# An antibody Fv against a bacterial pyridoxamine 5'-phosphate oxidase domain protein

The starting design was an antibody Fv modelled against a helix and neighbouring loops of a bacterial pyridoxamine 5'-phosphate oxidase N-terminal domain-containing protein.

Target: MAETPSTQQFEFLAKPNPSVMATLRKDGTPVTVATWYLLEGDRIRFNLDASRVRLQHLKRDPRVSLTVLADGDWYSHVSIQGRVVEIADDPELEGIDKISRHYTGNPYPVRDQPRVDVWISIDKVHGWGATAK

Starting design: VH: DVQLQESGPSLVKPSQTLSLTCSVTGDSSTILAWSWIRKFPGNRLEYMGYVLLQGNPYYNPSLKSRISITRDTSKNQYYLDLNSVTTEDTATYYCANGSLKYWGQGTLVTVSA VL: DIVLTQSPATLSVTPGNSVSLSCRASQSVKQELHWYQQKSHESPRLLIKAASERLSGIPSRFSGSGSGTDFTLSINSVETEDFGMYFCQQTYKLPSTFGGGTKLEIK

Backbone model:
Amino acid sequence: MAETPSTQQFEFLAKPNPSVMATLRKDGTPVTVATWYLLEGDRIRFNLDASRVRLQHLKRDPRVSLTVLADGDWYSHVSIQGRVVEIADDPELEGIDKISRHYTGNPYPVRDQPRVDVWISIDKVHGWGATAK
Amino acid sequence: DVQLQESGPSLVKPSQTLSLTCSVTGDSSTILAWSWIRKFPGNRLEYMGYVLLQGNPYYNPSLKSRISITRDTSKNQYYLDLNSVTTEDTATYYCANGSLKYWGQGTLVTVSA
Amino acid sequence: DIVLTQSPATLSVTPGNSVSLSCRASQSVKQELHWYQQKSHESPRLLIKAASERLSGIPSRFSGSGSGTDFTLSINSVETEDFGMYFCQQTYKLPSTFGGGTKLEIK
């Protein structure tokens, strides 16, 4: 059952904050990676190099955990549990460009790597500090 | 807040390399890309390129064989090198963050014999 | 490269009057169009991002509108501090490009 983030949690997630994504290997071992994300309505979008092992984890096991931290504030963060709901090729690089503009103000500079968009649902949301409710 | 400051020569001879430094002070923890922009006489702005914090650069194709943008994150400094300059490279050079919200004061570089 | 054409090149206005500045793109930039002010001897100042999002600290008399290829910066009741150059910029496709500018000057 999907949870709707609070207004404060949506505002926090809408900022280009640093995040850590957790995915699962075949044997259930959790793996984490720092990554960019983009809040799109009630879903979270990621964009990956198509060669990343993380993409294979997501195709096999849709469970994802995401922690988003306030830059410079260890005590404000939002944790999300979600599931992959869509995976799509990004052949025109529009997905990575949209995320890149959100974080850097510019389209992504690397143009010759195949990329893939991944969307997850927001199933559970927990906030700390300024985002606690 | 964050402050950016350009430094380097104000006069460069044709065929030389123009080298500028952008020094960043204050809280830059939210900044993931640094850009170089120049303004020609006559108020024309040109986006020269940028570098991501992780080191990946982008260069405007109009400059691609002559330009290098690099960084030293330990010094919080970002560098522009423009090779083989001509008088047409005379401009005010600015460093800025990726979204062009924060700008240095600008430095006029004149290319003349 | 996406060409941004700003018009008019110069606007003369009496303080208190309202103005609109145009920026037209040679192809769609969707909403990735930004507006800057640059006064004499100063660095450019970002006013509006993403066509219509006014930055914090920018007076409410500034507003942006448009999408695709046609964009407008509006200044209601121009104040003397508003005189200077105005530039648009697109970040939809690389390389990012700027318009040629509109000079806003006192009539």
């Amino acid at each position: 059952m999907a949870e709707t983030p609070s207004t404060q949690q949506f505002e926090f997630l809408a900022k280009p904050n640093p995040s850590v994504m957790a995915t699962l290997r075949k044997d259930g071992t959790p793996v984490t990676v720092a990554t960019w994300y983009l809040l799109e309505g009630d879903r979270i979008r990621f964009n990956l190099d198509a060669s990343r092992v993380r993409l294979q984890h997501l195709k096999r096991d849709p469970r994802v955990s995401l922690t988003v931290l306030a830059d410079g504030d260890w005590y404000s963060h939002v944790s999300i549990q979600g599931r992959v709901v869509e995976i799509a090729d990004d052949p025109e690089l529009e997905g990575i460009d949209k995320i890149s503009r959100h974080y850097t103000g510019n389209p992504y500079p690397v143009r010759d790597q195949p990329r893939v968009d991944v969307w997850i649902s927001i199933d559970k949301v927990h906030g700390w500090g300024a985002t606690a409710k | 807040d964050v402050q950016l400051q350009e430094s380097g020569p104000s006069l460069v001879k044709p065929s030389q390399t123009l080298s500028l430094t952008c020094s960043v002070t204050g809280d830059s923890s939210t900044i993931l890309a640094w850009s170089w922009i120049r303004k020609f006489p006559g108020n024309r702005l040109e986006y020269m390129g940028y570098v991501l914090l992780q080191g990946n650069p982008y260069y405007n194709p109009s400059l691609k064989s002559r330009i290098s943008i690099t960084r030293d994150t330990s010094k919080n400094q970002y560098y522009l090198d423009l090779n083989s300059v001509t008088t047409e490279d005379t401009a005010t050079y600015y460093c800025a963050n990726g979204s062009l919200k924060y700008w240095g004061q600008g430095t006029l570089v004149t290319v003349s014999a | 490269d996406i060409v941004l054409t700003q018009s008019p090149a110069t606007l003369s206005v009496t303080p208190g009057n309202s103005v609109s500045l145009s920026c037209r793109a040679s192809q769609s930039v969707k909403q990735e169009l930004h507006w800057y002010q640059q006064k004499s001897h100063e660095s450019p100042r970002l006013l509006i991002k993403a066509a219509s999002e006014r930055l914090s600290g920018i007076p409410s008399r500034f507003s942006g509108s448009g999408s695709g290829t046609d964009f407008t910066l509006s200044i209601n009741s121009v104040e003397t501090e508003d005189f200077g150059m105005y530039f648009c910029q697109q970040t939809y496709k690389l390389p990012s490009t700027f318009g040629g500018g509109t000079k806003l000057e006192i009539k």

All structures and effects described here were computed, and none was checked by experiment. Binder residues carry H: (heavy) or L: (light) and are numbered sequentially along each chain, while target residues have no prefix.

The Fv sat mainly over target residues R101 to P109. L:E32 lay against R101, which hydrogen-bonded to the backbones of L:T91 and L:Y92. The heavy chain covered Y103 and T104, bonded to N106 through H:Y47 and H:G98, and reached D71 through H:T30. H:Y50, H:L52, H:Y58 and L:L94 lined the loop containing P107 and P109.

## The N106–P109 loop and the adjoining helix

Round 1 tested H:Y50E, replacing a tyrosine that rested on N106 and P109 and hydrogen-bonded to the P107 backbone. Once the mutation was made, the predicted interaction weakened, and the starting design remained the current lead. The glutamate bonded to N106 but lost both prolines, suggesting that a polar contact could not replace the ring's broad surface.

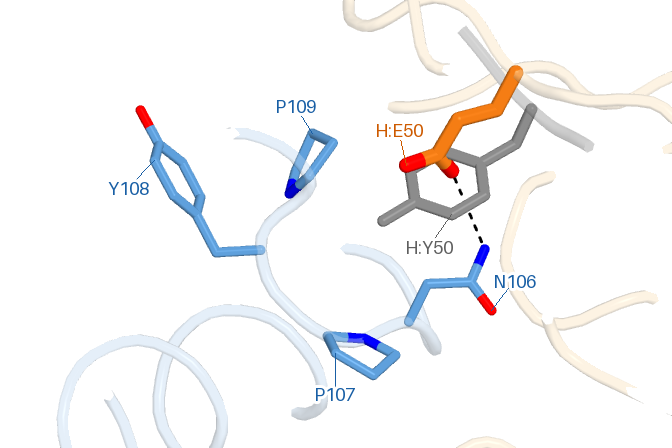
H:Y50E is shown with the old side chain in gray, the new one in orange and target residues N106 to P109 in blue. Only one of the repeated predictions is pictured each time, with dashes for its possible hydrogen bonds; some don't hold up in repeat predictions, and the text doesn't count them.

Round 2 introduced H:A33K/L:L94Y, where the alanine had touched T104 and the leucine P107. Following these mutations, the binder was expected to bind far less tightly than the current lead. The variant could not be placed reliably. Both side chains grew, so crowding was plausible, but neither could be singled out.

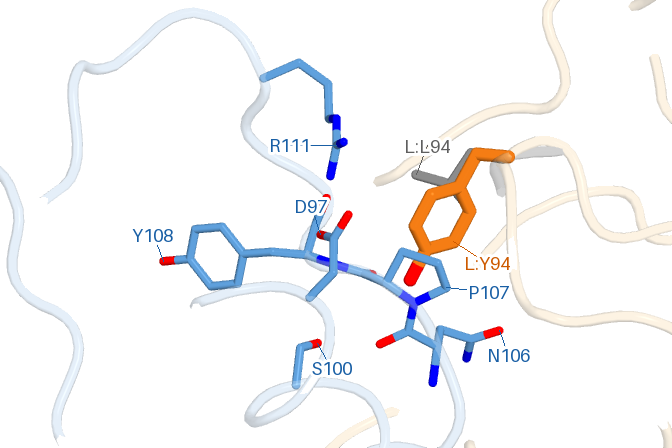
L:L94Y is overlaid on the earlier design's pose, near target residues N106, P107, Y108 and R111.

Round 3 made H:S99K in CDR-H3, where the serine shared a backbone-to-backbone hydrogen bond with T104. In silico, the mutation raised affinity, and the variant became the current lead. The lysine kept that bond, lay against T104 and added a hydrogen bond to the backbone of target H102. Its length and charge probably suited the end of the helix, where backbone carbonyls are often exposed.

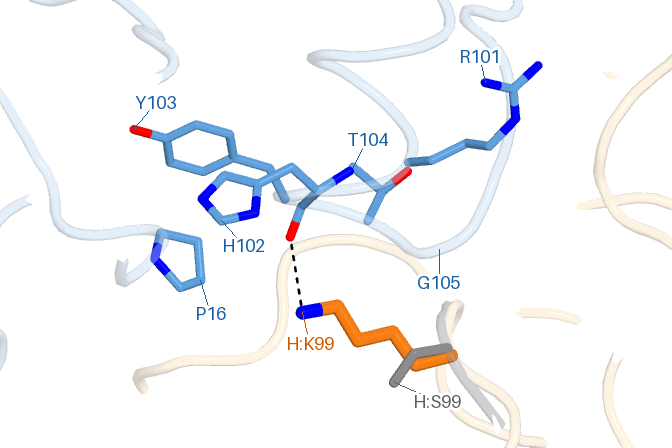
H:S99K is shown with target residues P16 and R101 to G105.

Round 4 combined H:K99N/L:Y92T/L:L94Y. The lysine had held H102 and T104, the tyrosine's backbone had bonded to R101, and the leucine had touched P107 and R111. With these mutations in place, the modelled binder held the target more loosely, and they were dropped. L:T92 kept the R101 bond and L:Y94 met N106, but H:N99 only grazed T104 and G105. The pose shifted, H:Y50 traded both prolines for T104, and H:T30 left D71. The loss could not be assigned to one mutation.

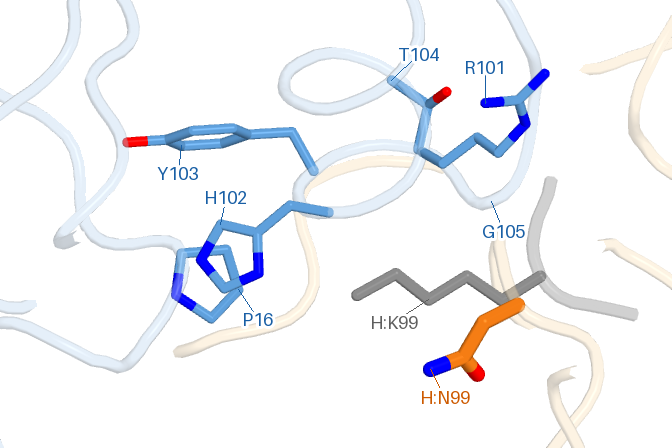
H:K99N is shown beside target residues P16 and R101 to G105.

Round 5 tested H:K99N/L:Q31S, changing the same lysine and a glutamine with no lasting target contact. The pair impaired computed binding and was not kept. H:N99 retained the T104 backbone bond but lost H102, L:S31 stayed out of contact, and the H:T30 backbone gained a bond to D71. Together with round 3, this suggested that asparagine lacked the lysine's reach or charge.

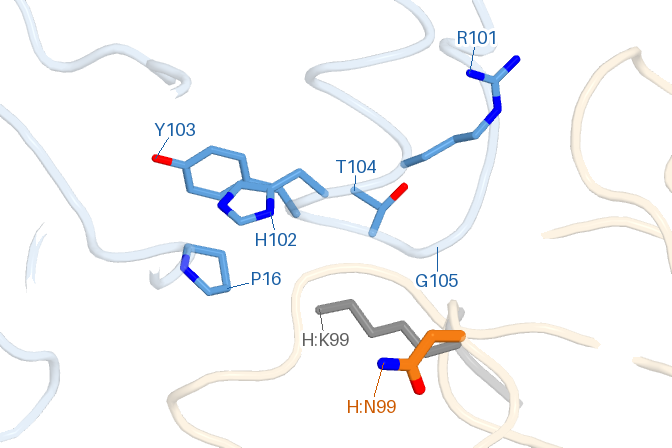
H:K99N is shown near target residues H102, Y103 and T104.

Round 6 made H:Y50K, again replacing the tyrosine that contacted N106, P107 and P109. According to the prediction, the binder became much worse at holding the target, and the current lead stood. No dependable pose emerged. Since both charges had fared poorly here, the site probably favored an uncharged ring.

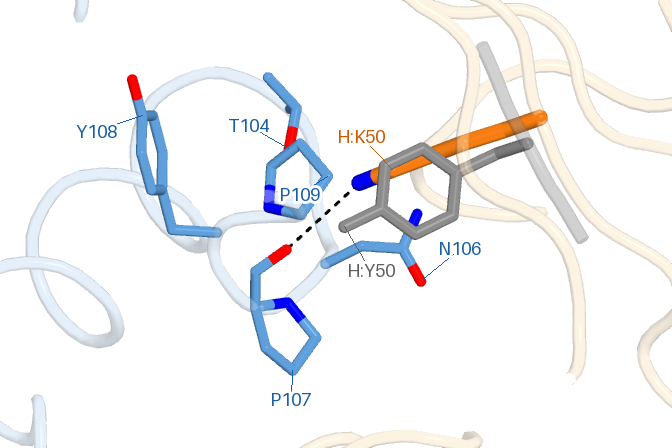
H:Y50K is shown with target residues T104 and N106 to P109.

## Around R101, N106 and P109

Round 7 introduced H:N56G/H:Y58F/L:E32L. The asparagine had brushed P109 and V110, the tyrosine had rested on P109, and the glutamate had lain against R101. Once these mutations were made, the predicted interaction was severely undermined, and they were discarded. The binding geometry was uncertain. Removing a negative charge beside R101 was one possible cause, although it was not tested alone.

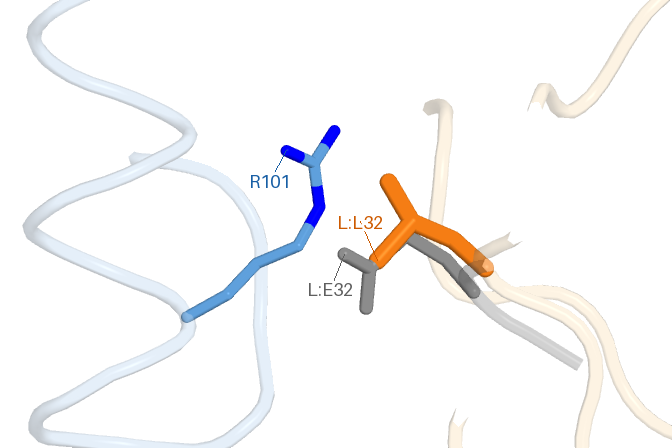
L:E32L is shown with target residue R101.

Round 8 tested H:G98N, at a glycine whose backbone hydrogen-bonded to N106. Following the mutation, the binder was expected to bind far less tightly than the current lead. The model settled on no clear arrangement. A side chain here may have lacked room or disturbed a backbone shape that glycine adopts easily.

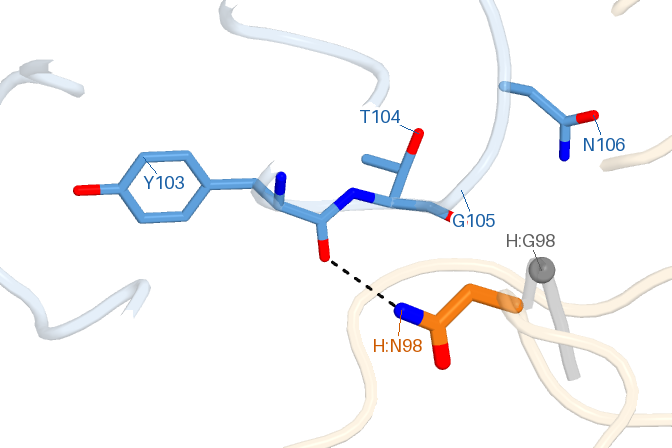
H:G98N is shown with target residues Y103 to N106.

Round 9 made H:P57A, at a proline that only skimmed P109. In silico, affinity was essentially unaltered, and the current lead was retained. The alanine made the same faint contact, consistent with a peripheral position.

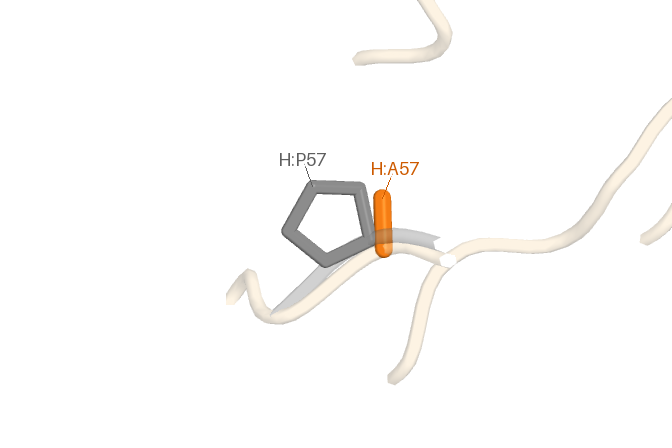
H:P57A is shown with no target residue close enough to be drawn.

Round 10 combined H:N56G/H:K99N/L:E32D, altering the residues beside P109 and V110, on H102 and T104, and against R101, respectively. In this form the modelled binder held the target much more loosely, and the variant was set aside. Without a trustworthy pose, contacts could not explain the result. Aspartate kept the charge near R101 with less reach, but losing the lysine may also have mattered.

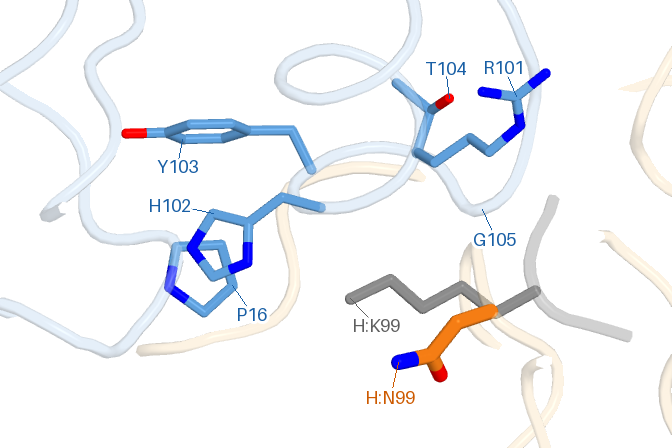
H:K99N is shown against target residues P16 and R101 to G105.

## The D71 edge and the light-chain face

Round 11 introduced H:L32K/L:T91V, where the leucine had touched Y103 and the threonine's backbone had bonded to R101. The pair improved computed binding and became the current lead. H:K32 stayed against Y103 and formed a salt bridge with D71, while L:V91 kept the backbone bond. H:K99 settled against H102 and L:L94 against N106 and P109, whereas H:T30 lost D71 and H:Y50 lost both prolines. Lysine plausibly suited this site by offering a hydrocarbon stem to Y103 and a charge to D71, though the two mutations were never separated.

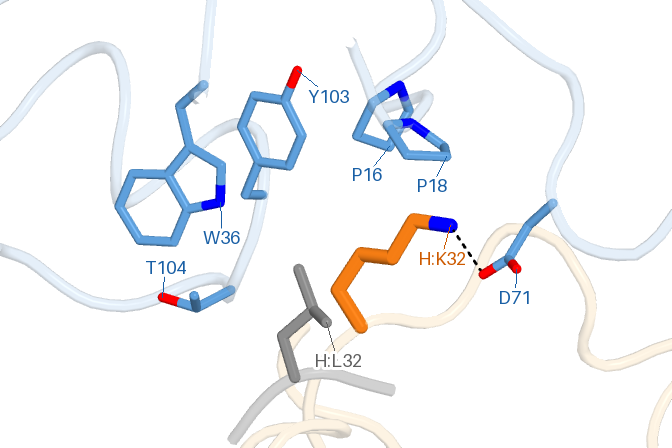
H:L32K is shown with target residues including P16, D71 and Y103.

Round 12 made L:V91F, replacing the valine whose backbone bonded to R101. According to the prediction, the binder became worse at holding the target, so valine stayed. The phenylalanine kept the bond and reached G105 and N106, but H:K99 no longer lay against H102. The bulkier ring may have disturbed the neighbouring fit.

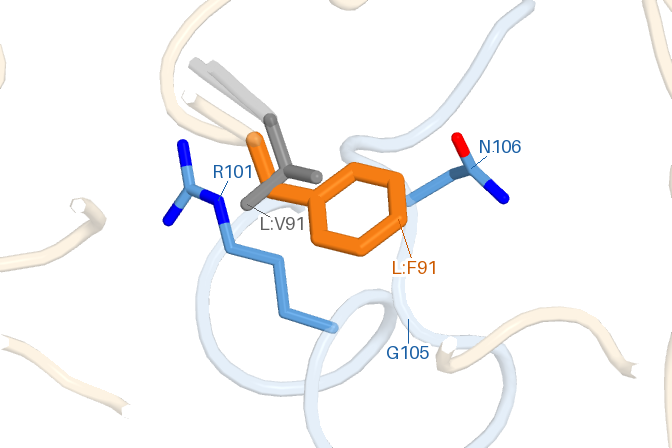
L:V91F is shown with target residues R101, G105 and N106.

Round 13 tested H:Y50L/L:E32K/L:L94T. The tyrosine had rested on N106, the glutamate had formed a salt bridge with R101, and the leucine had covered N106, P107 and P109. Once the mutations were made, the predicted interaction weakened sharply, and the current lead stood. No reliable complex was obtained. Repulsion between L:K32 and R101 and reduced packing on the loop were both plausible causes.

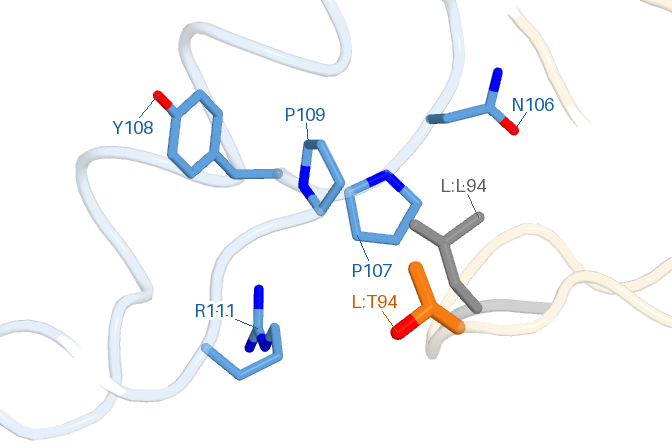
L:L94T is shown with target residues N106 to P109 and R111.

Round 14 combined H:T30G/H:K101E/L:L94W. The threonine had grazed P16, the lysine had made no lasting contact, and the leucine had covered N106, P107 and P109. Following these mutations, the binder was expected to bind more tightly, and it became the current lead. L:W94 rested on N106 alone, H:Y58 regained P109, H:G30 brushed D71, and H:E101 stayed out of contact. These contacts did not clearly explain the gain.

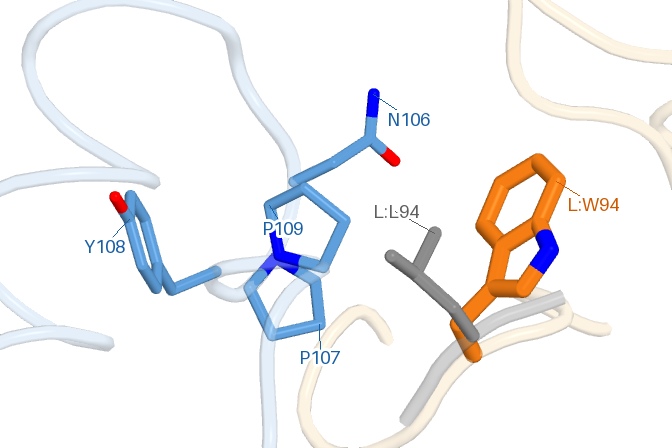
L:L94W is shown with target residues N106 to P109.

## The whole interface

The best design came from round 14 and carried H:T30G/H:L32K/H:S99K/H:K101E/L:T91V/L:L94W. It was predicted to bind far better than the starting design, and its confidently modelled interface also included a salt bridge from L:K30 to E94.

Final design: VH: DVQLQESGPSLVKPSQTLSLTCSVTGDSSGIKAWSWIRKFPGNRLEYMGYVLLQGNPYYNPSLKSRISITRDTSKNQYYLDLNSVTTEDTATYYCANGKLEYWGQGTLVTVSA VL: DIVLTQSPATLSVTPGNSVSLSCRASQSVKQELHWYQQKSHESPRLLIKAASERLSGIPSRFSGSGSGTDFTLSINSVETEDFGMYFCQQVYKWPSTFGGGTKLEIK

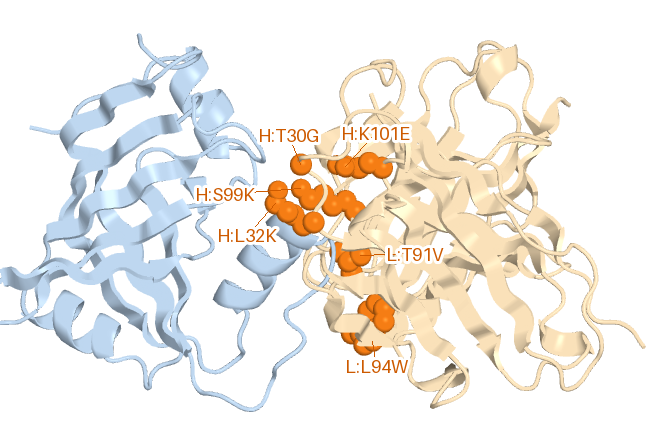
The final complex is shown with the target in pale blue, the binder in pale orange and the side chains that differ from the start as orange spheres.

The predictions favored long, positive side chains at two heavy-chain sites: H:K99 at the backbone of target H102, the only gain traced to a single mutation, and H:K32 between D71 and Y103. They favored keeping acidic L:E32 beside R101, supported by backbone bonds from L:V91 and L:Y92. Along the loop they favored aromatic residues, with H:Y47, H:Y50 and L:W94 around N106 and H:Y58 on P109, although the tryptophan was tested only in combination and both variants carrying L:Y94 fared worse.

The predictions disfavored a charge at H:Y50, asparagine at H:G98 and phenylalanine at L:V91. Every combination that shortened H:K99 or replaced L:E32 also lowered predicted binding.